A minibinder against an Archease domain-containing protein

The binder covers a helical stretch of its target, an Archease domain-containing protein from an unclassified Candidatus Omnitrophota bacterium, along with neighbouring strand and loop residues. This surface mixes acidic, basic and nonpolar side chains. All structures and changes in binding described here are computed, not measured.

Target sequence: MKKFELIEHTADIGVRVYAEDLKELFKNSAQALISLLVNEKKEGRKEKAIKLEAESLEELLVNWLNELISLFFAEKFLFCSCDLEIKENKPLKTLEAKIKGIDFDPYSNKINMEIKAATYHNLKIKKKQDKLEVDIIFDI

Starting binder, 63 residues: SEYRRRLEQNARHYARVFRQEVEANGPEGAAELLRELAERMADTFDFSFEDALNAMIKYLREQ

Folding the sequences together gives this model.
């Protein structure tokens, strides 16, 4: 008779993000991501432009966070802050952002964790009492 | 699919890095650089090397 067994446990981490509106929800989600990647916040002066499109706000949010993850690991760029606009046009919603950050090599510097992606797992932007919240699950 | 979307998003960024490096340093060693970037992409994001390499090449051809 088997006495015990290990179970496979997917390495995930989740955050709950709160905001007054959609623009702040995307900004606060980005800050949550960065806080998982590195310990100390920094100010950045290097600018980049991001333009994204998606069929839903949830997809747009995932695309937004995954763009920042790709910038971090591929281009060695650490997001710090942004100005962004979201347009809920049909058929596509768009995000346009001017982001600020710093050069940061995640392979030469200490980081908190590797994050592979923001996922769609149970992803839904909820409105509660005129405020927004979203639970975001990251694959690590 | 979610895998395919992540693959294409990352491949765009890695292809950009490849192009920037070749522009800065010339084409000598470009094949080795491409292999190294595709390997790093595959390892970092849990793609197969073949998928990472093919996705990068797709973006490099389109530019």
């Amino acid at each position: 008779m088997k006495k015990f067994e290990l179970i496979e446990h997917t390495a995930d981490i989740g955050v709950r993000v709160y905001a007054e509106d959609l623009k702040e929800l995307f900004k606060n989600s980005a800050q949550a991501l960065i806080s998982l990647l590195v310990n100390e916040k920094k100010e950045g002066r290097k600018e980049k432009a991001i333009k994204l499109e998606a069929e839903s706000l949830e997809e747009l949010l995932v695309n937004w966070l995954n763009e920042l993850i790709s910038l971090f690991f591929a281009e060695k760029f650490l997001f710090c802050s942004c100005d962004l606009e979201i347009k809920e046009n049909k058929p596509l919603k768009t995000l346009e952002a001017k982001i600020k950050g710093i050069d940061f090599d995640p392979y030469s510097n200490k980081i908190n964790m590797e994050i592979k992606a923001a996922t769609y797992h149970n992803l839904k932007i909820k409105k509660k009492q005129d405020k927004l919240e979203v639970d975001i699950i990251f694959d690590i | 699919s979610e895998y395919r979307r992540r693959l294409e998003q990352n491949a765009r960024h890695y292809a950009r890095v490849f192009r920037q490096e070749v522009e800065a340093n010339g084409p000598e060693g470009a094949a080795e650089l491409l292999r190294e970037l595709a390997e790093r992409m595959a390892d970092t994001f849990d793609f197969s090397f073949e998928d990472a390499l093919n996705a990068m090449i797709k973006y490099l051809r389109e530019q």

The binder's first helix runs along the target's Glu59 to Glu75, while its second meets the target's Ile69, Phe73, Tyr107 and Lys116. Each mutant is built on, and compared with, the best design so far, called the current lead. All replacements are in the binder.

Does R40Y affect how the binder binds? Prediction: it seems to, and binding weakens sharply. Arg40, in the second helix, rests against the target's Tyr107, close to the like charge of Lys76. Tyrosine removes that charge, yet the mutant has no reliable placement on the target. A rigid ring may fit poorly here.

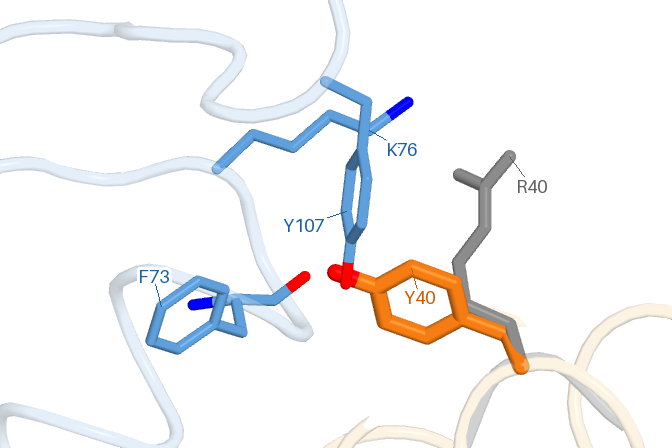
R40Y overlaid on the earlier pose, with the old side chain gray, the new one orange, and the target's Phe73, Lys76 and Tyr107 blue. These views use one predicted model apiece and draw its polar contacts as dashes; a bond that most other predictions lack is treated as absent in the text.

Suppose we introduce H13Q and T44I: what happens to binding? Prediction: it falls steeply. His13, in the first helix, hydrogen-bonds to the target's Glu67 and Glu75 and lies against Ser70 and Leu71. Thr44, in the second, touches the target's Phe73 and hydrogen-bonds to Tyr107. Glutamine lacks the ring and isoleucine the hydroxyl. No dependable complex emerges, and either could be responsible.

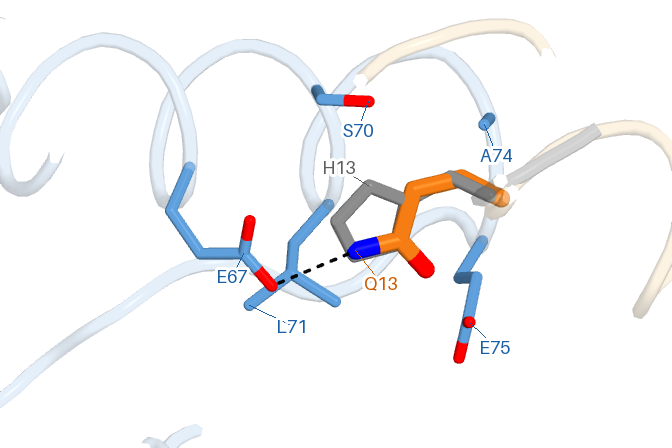
H13Q beside the target's Glu67, Ser70, Leu71 and Glu75.

With R5Q and Y14W swapped in, does the binder hold on differently? Prediction: yes, it loses much of its hold. In the first helix, Arg5 forms a salt bridge with the target's Glu59, and Tyr14 sits against Ala74. The mutant's position is uncertain; lost charge, added bulk or both may be the cause.

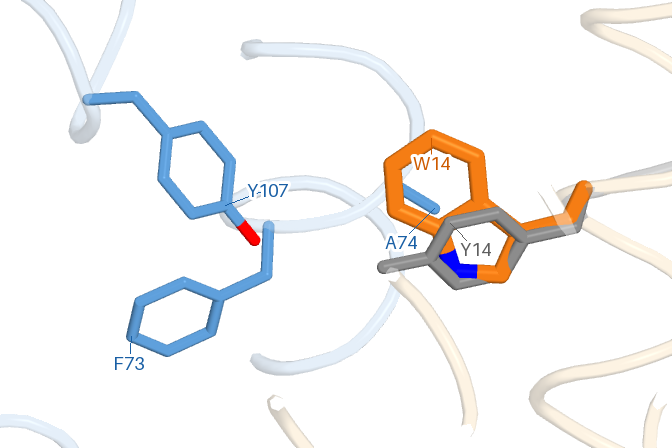
Y14W overlaid on the earlier pose, near the target's Phe73, Ala74 and Tyr107.

What do R5K and F45Y do to the strength of the complex? Prediction: they weaken it greatly. Phe45, in the second helix, nestles against the target's Ile69, Phe73 and Lys116. Tyrosine brings a hydroxyl to this largely nonpolar patch, while lysine keeps Arg5's charge with less reach. Both are conservative, yet together they leave no convincing binding mode.

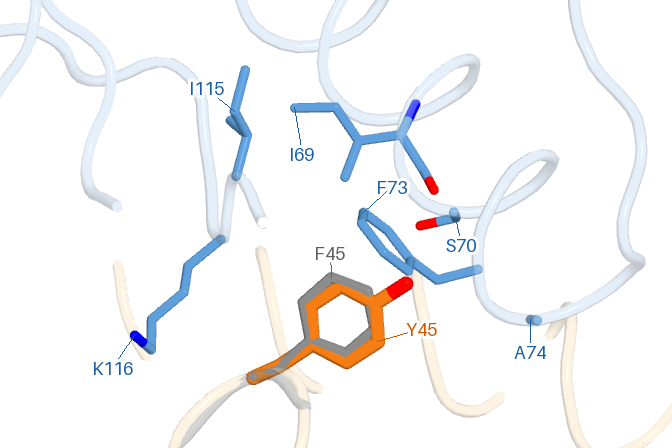
F45Y overlaid on the earlier pose, among the target's Ile69, Phe73 and Lys116.

Gain, loss or no change from V17A? Prediction: a gain. Val17, in the first helix, presses on the target's Glu75, whereas alanine only grazes Ala74. The binder's Tyr14 gains a hydrogen bond to Tyr107, and its Arg16 now leans on Glu75. The smaller side chain may let its neighbours settle closer. This mutant becomes the current lead.

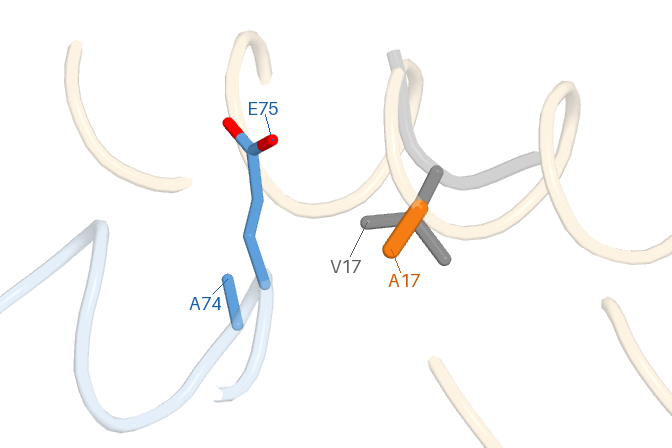
V17A beside the target's Ala74 and Glu75.

Do R12Q and R40K affect binding? Prediction: they seem to, and it weakens markedly. Arg12, in the first helix, has a salt bridge with the target's Glu67, but glutamine makes no lasting contact. Lys40 keeps the same neighbours as Arg40. The lost bridge is the likelier cause, though this pair cannot establish that.

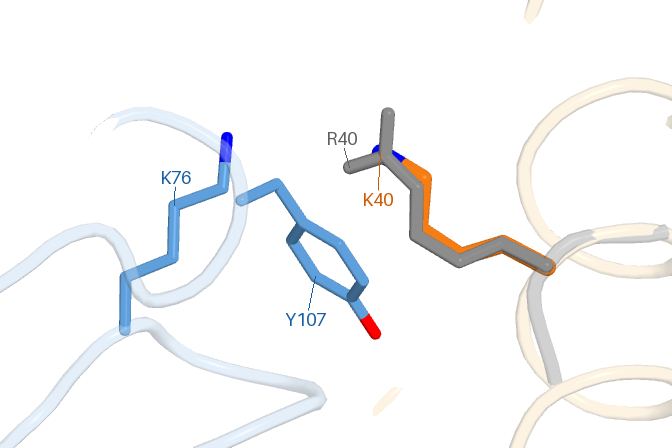
R40K next to the target's Lys76 and Tyr107.

Suppose we introduce H13D and F45W: what happens? Prediction: binding drops heavily. Aspartate puts a negative charge where His13 bonded to the target's Glu67 and Glu75, and tryptophan enlarges the ring facing Ile69 and Phe73. Repulsion or crowding could explain why no credible complex forms in the model.

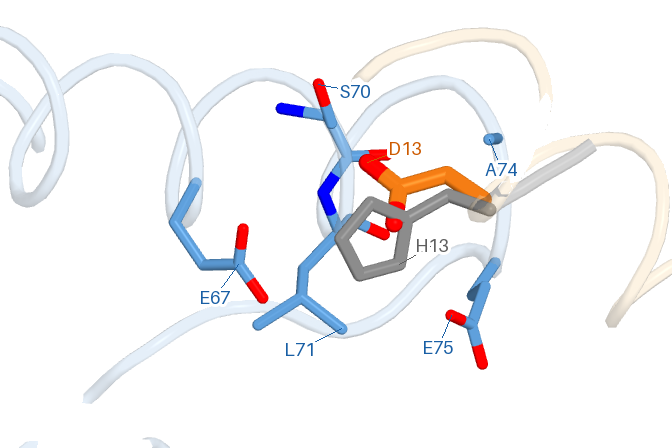
H13D overlaid on the earlier pose, near the target's Glu67, Ser70 and Glu75.

With H13Y and T44V, does the binder hold on differently? Prediction: yes, far less well. Tyrosine may be too long for His13's place against the target helix. Valine keeps Thr44's shape but cannot hydrogen-bond to the target's Tyr107. The docking is too uncertain to say which matters.

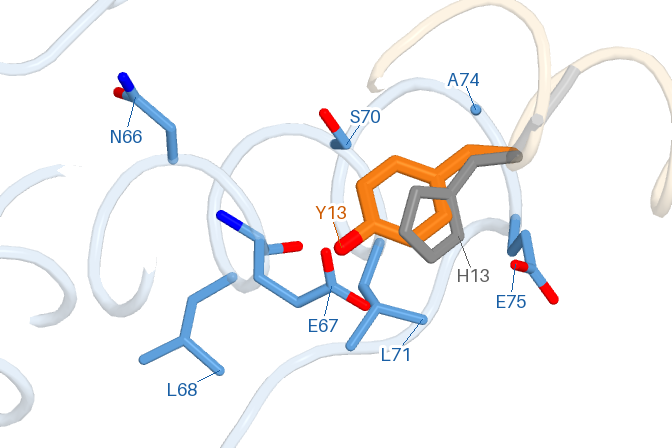
H13Y overlaid on the earlier pose, near the target's Glu67, Leu71 and Glu75.

What does R5F do to the strength of the complex? Prediction: it weakens it severely. In the current lead, Arg5 only brushes the target's Glu59 and Tyr120, yet with phenylalanine the binder finds no clear position. Such light contacts do not explain the loss, although a long, charged side chain may suit this acidic neighbourhood.

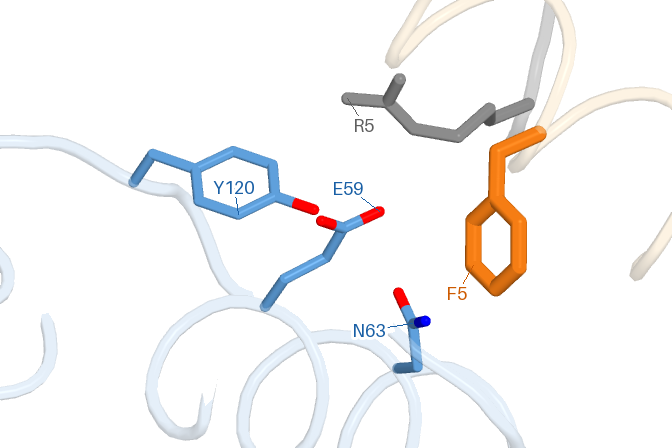
R5F near the target's Glu59, Asn63 and Tyr120.

Gain, loss or no change from E2W with T44N? Prediction: a large loss. Glu2, at the start of the first helix, skims the target's Ala118, Thr119 and Tyr120. Tryptophan adds bulk there, and asparagine gives up the methyl group of Thr44, which lies against Phe73. With no trustworthy structure, their effects cannot be separated.

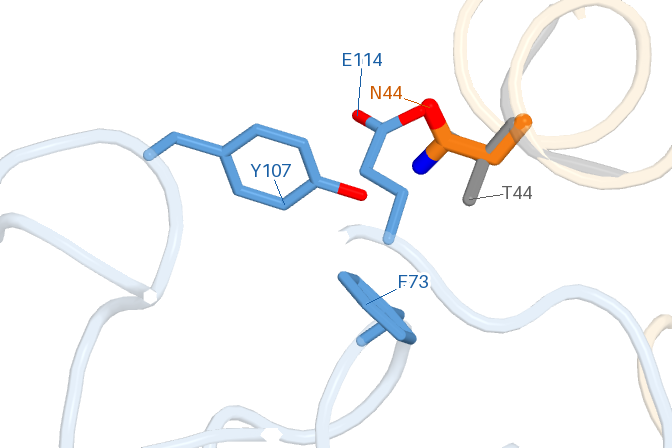
T44N overlaid on the earlier pose, near the target's Phe73, Tyr107 and Glu114.

Do A11G and R19L affect binding? Prediction: they seem to, and it improves. Neither first-helix position makes a steady contact with the target, before or after. The binder's Arg5 gains a hydrogen bond to the target's Tyr120, so a subtle shift of the helix is possible, but the contacts give no direct explanation. Both replacements join the current lead.

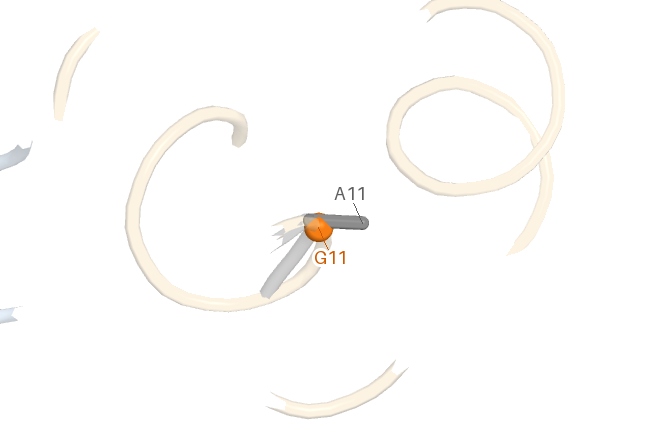
A11G, with no target residue near enough to be drawn.

Suppose we introduce R16W and R40I: what happens? Prediction: binding decreases greatly. Arg16, in the first helix, forms a salt bridge with the target's Glu75 and lies near Lys48, while Arg40 rests on Tyr107. Both flexible side chains become stiffer and nonpolar, and the mutant has no well-defined placement. Either might fit badly.

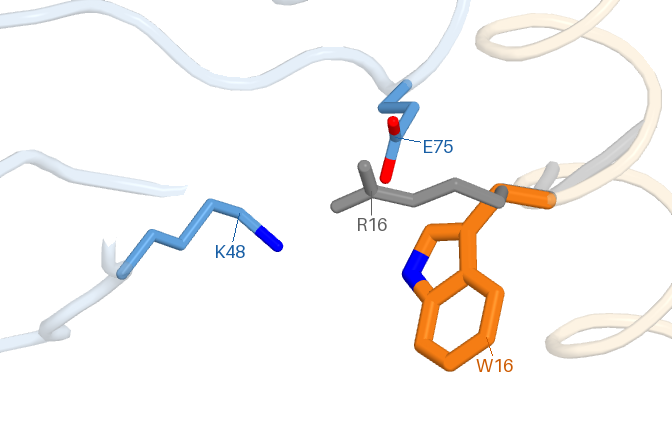
R16W overlaid on the earlier pose, by the target's Lys48 and Glu75.

With H13Y and A17I, does the binder hold on differently? Prediction: yes, much more weakly. His13 bonds to the target's Glu67 and Glu75, and Ala17, one turn along, lightly touches Ala74 and Glu75. No reliable arrangement is found. Enlarging both may push the helices apart, which would agree with the earlier benefit of shrinking position 17.

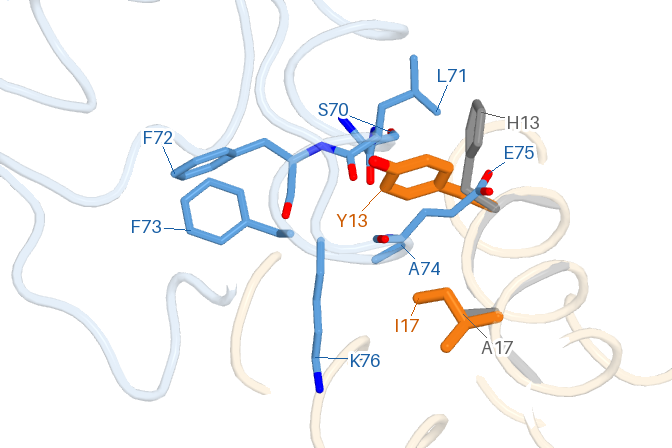
H13Y and A17I overlaid on the earlier pose, facing the target's Ser70, Leu71, Ala74 and Glu75.

What does R16V do to the strength of the complex? Prediction: nothing notable. Valine still touches the target's Glu75, but gives up both the salt bridge and the like-charge approach to Lys48. These changes may roughly cancel. The current lead keeps Arg16.

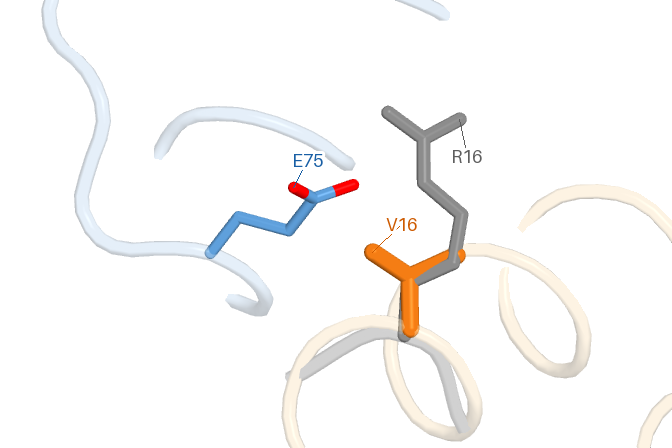
R16V against the target's Glu75.

Gain, loss or no change from E2L with F45D? Prediction: a large loss. Glu2 now lies against the target's Tyr120, and leucine removes its charge. Aspartate trades Phe45's ring for a short acid beside the target's Ile69 and Phe73. That looks the more disruptive change, but the pair yields no dependable structure to check.

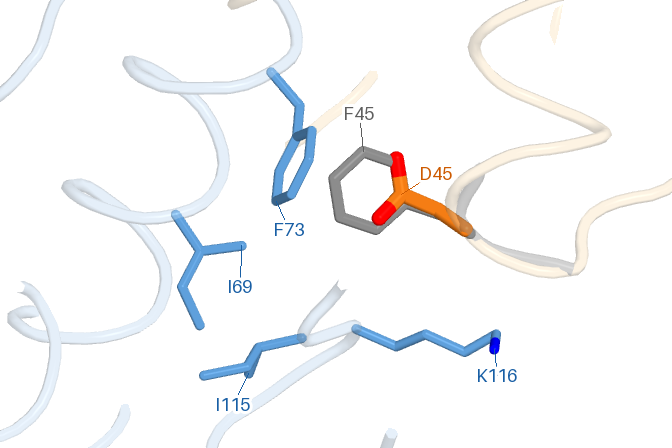
F45D overlaid on the earlier pose, among the target's Ile69, Phe73 and Lys116.

Do Q9I and Y14F affect binding? Prediction: they seem to, and it improves. Gln9, in the first helix, hydrogen-bonds to the target's Glu67 and the backbone of Asn63, and touches Asn66. Isoleucine simply lies against Asn66 and Glu67. Phe14 stays on Ala74, while the hydrogen bonds from the binder's Tyr14 and Thr44 to Tyr107 disappear. Nonpolar surface may be cheaper to bury here than polar groups that must shed water. Both replacements enter the current lead, with neither credited alone.

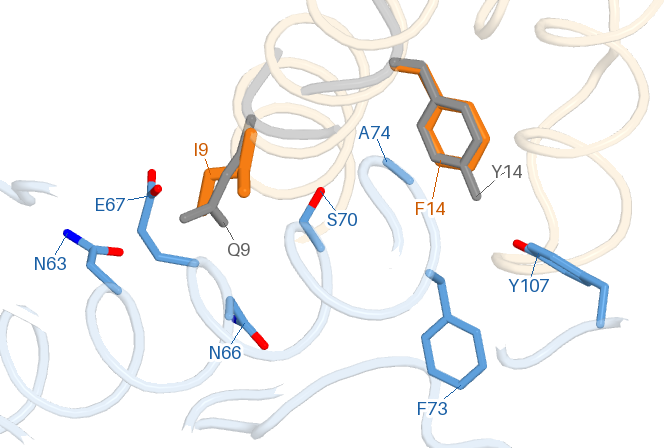
Q9I and Y14F along the target's Asn63, Asn66, Glu67, Ala74 and Tyr107.

Suppose we introduce I9R and H13G: what happens? Prediction: binding falls sharply. Arg9 adds a salt bridge with the target's Glu67, a hydrogen bond to Asn63 and contact with Ser70, and the binder's Thr44 bonds to Tyr107 again. Gly13, however, only grazes the target, and both His13 and the binder's Gln20 lose their bonds to Glu75. The new contacts probably cannot make up for the missing histidine, though neither replacement is tested alone.

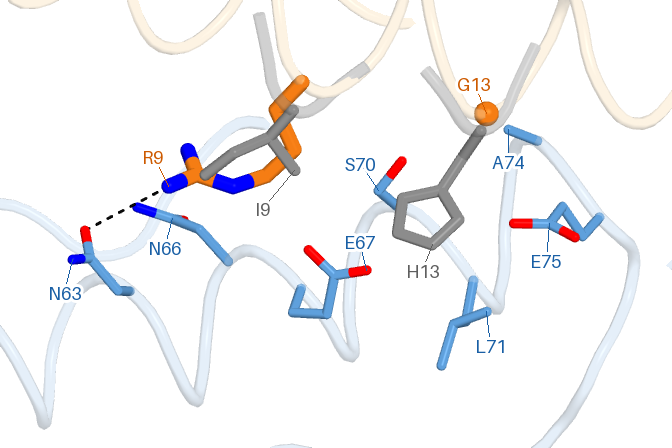
I9R and H13G facing the target's Asn63, Glu67, Ser70 and Glu75.

The best design overall carries Q9I, A11G, Y14F, V17A and R19L. It is predicted to bind far better than the start, with a confidently modelled interface.

Final sequence: SEYRRRLEINGRHFARAFLQEVEANGPEGAAELLRELAERMADTFDFSFEDALNAMIKYLREQ

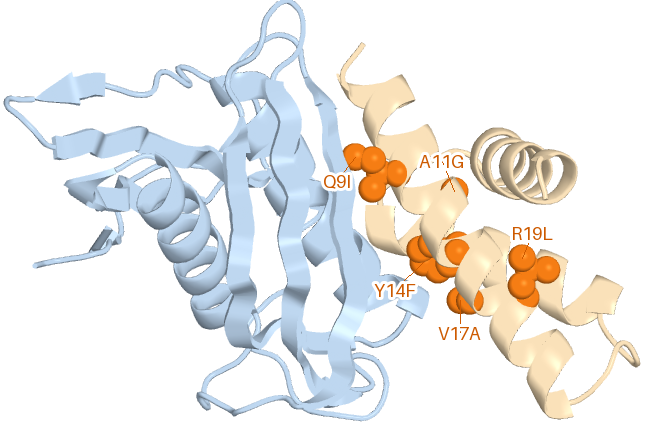
The final complex, with the target pale blue, the binder pale orange and the changed side chains as orange spheres.

For this target, the predictions favor a first helix that answers the acidic surface: binder Arg5 by the target's Glu59 and Tyr120, Arg12 by Glu67, and His13 bridging Glu67 and Glu75. They favor a small residue at binder position 17, and the pairing of Ile9 with Phe14, both nonpolar. Position 16 tolerates valine. On the second helix, they favor keeping Phe45 against the target's Ile69, Phe73 and Lys116, Thr44 against Phe73, and Arg40 against Tyr107.

The clearest things to avoid are phenylalanine at binder position 5 and tyrosine at 40, each unfavorable alone. Every mutant altering His13, Thr44 or Phe45 is also predicted to bind far worse, although each carries a second replacement. Extra hydrogen bonds and salt bridges do not guarantee better predicted binding on this surface, where close fit seems to matter at least as much.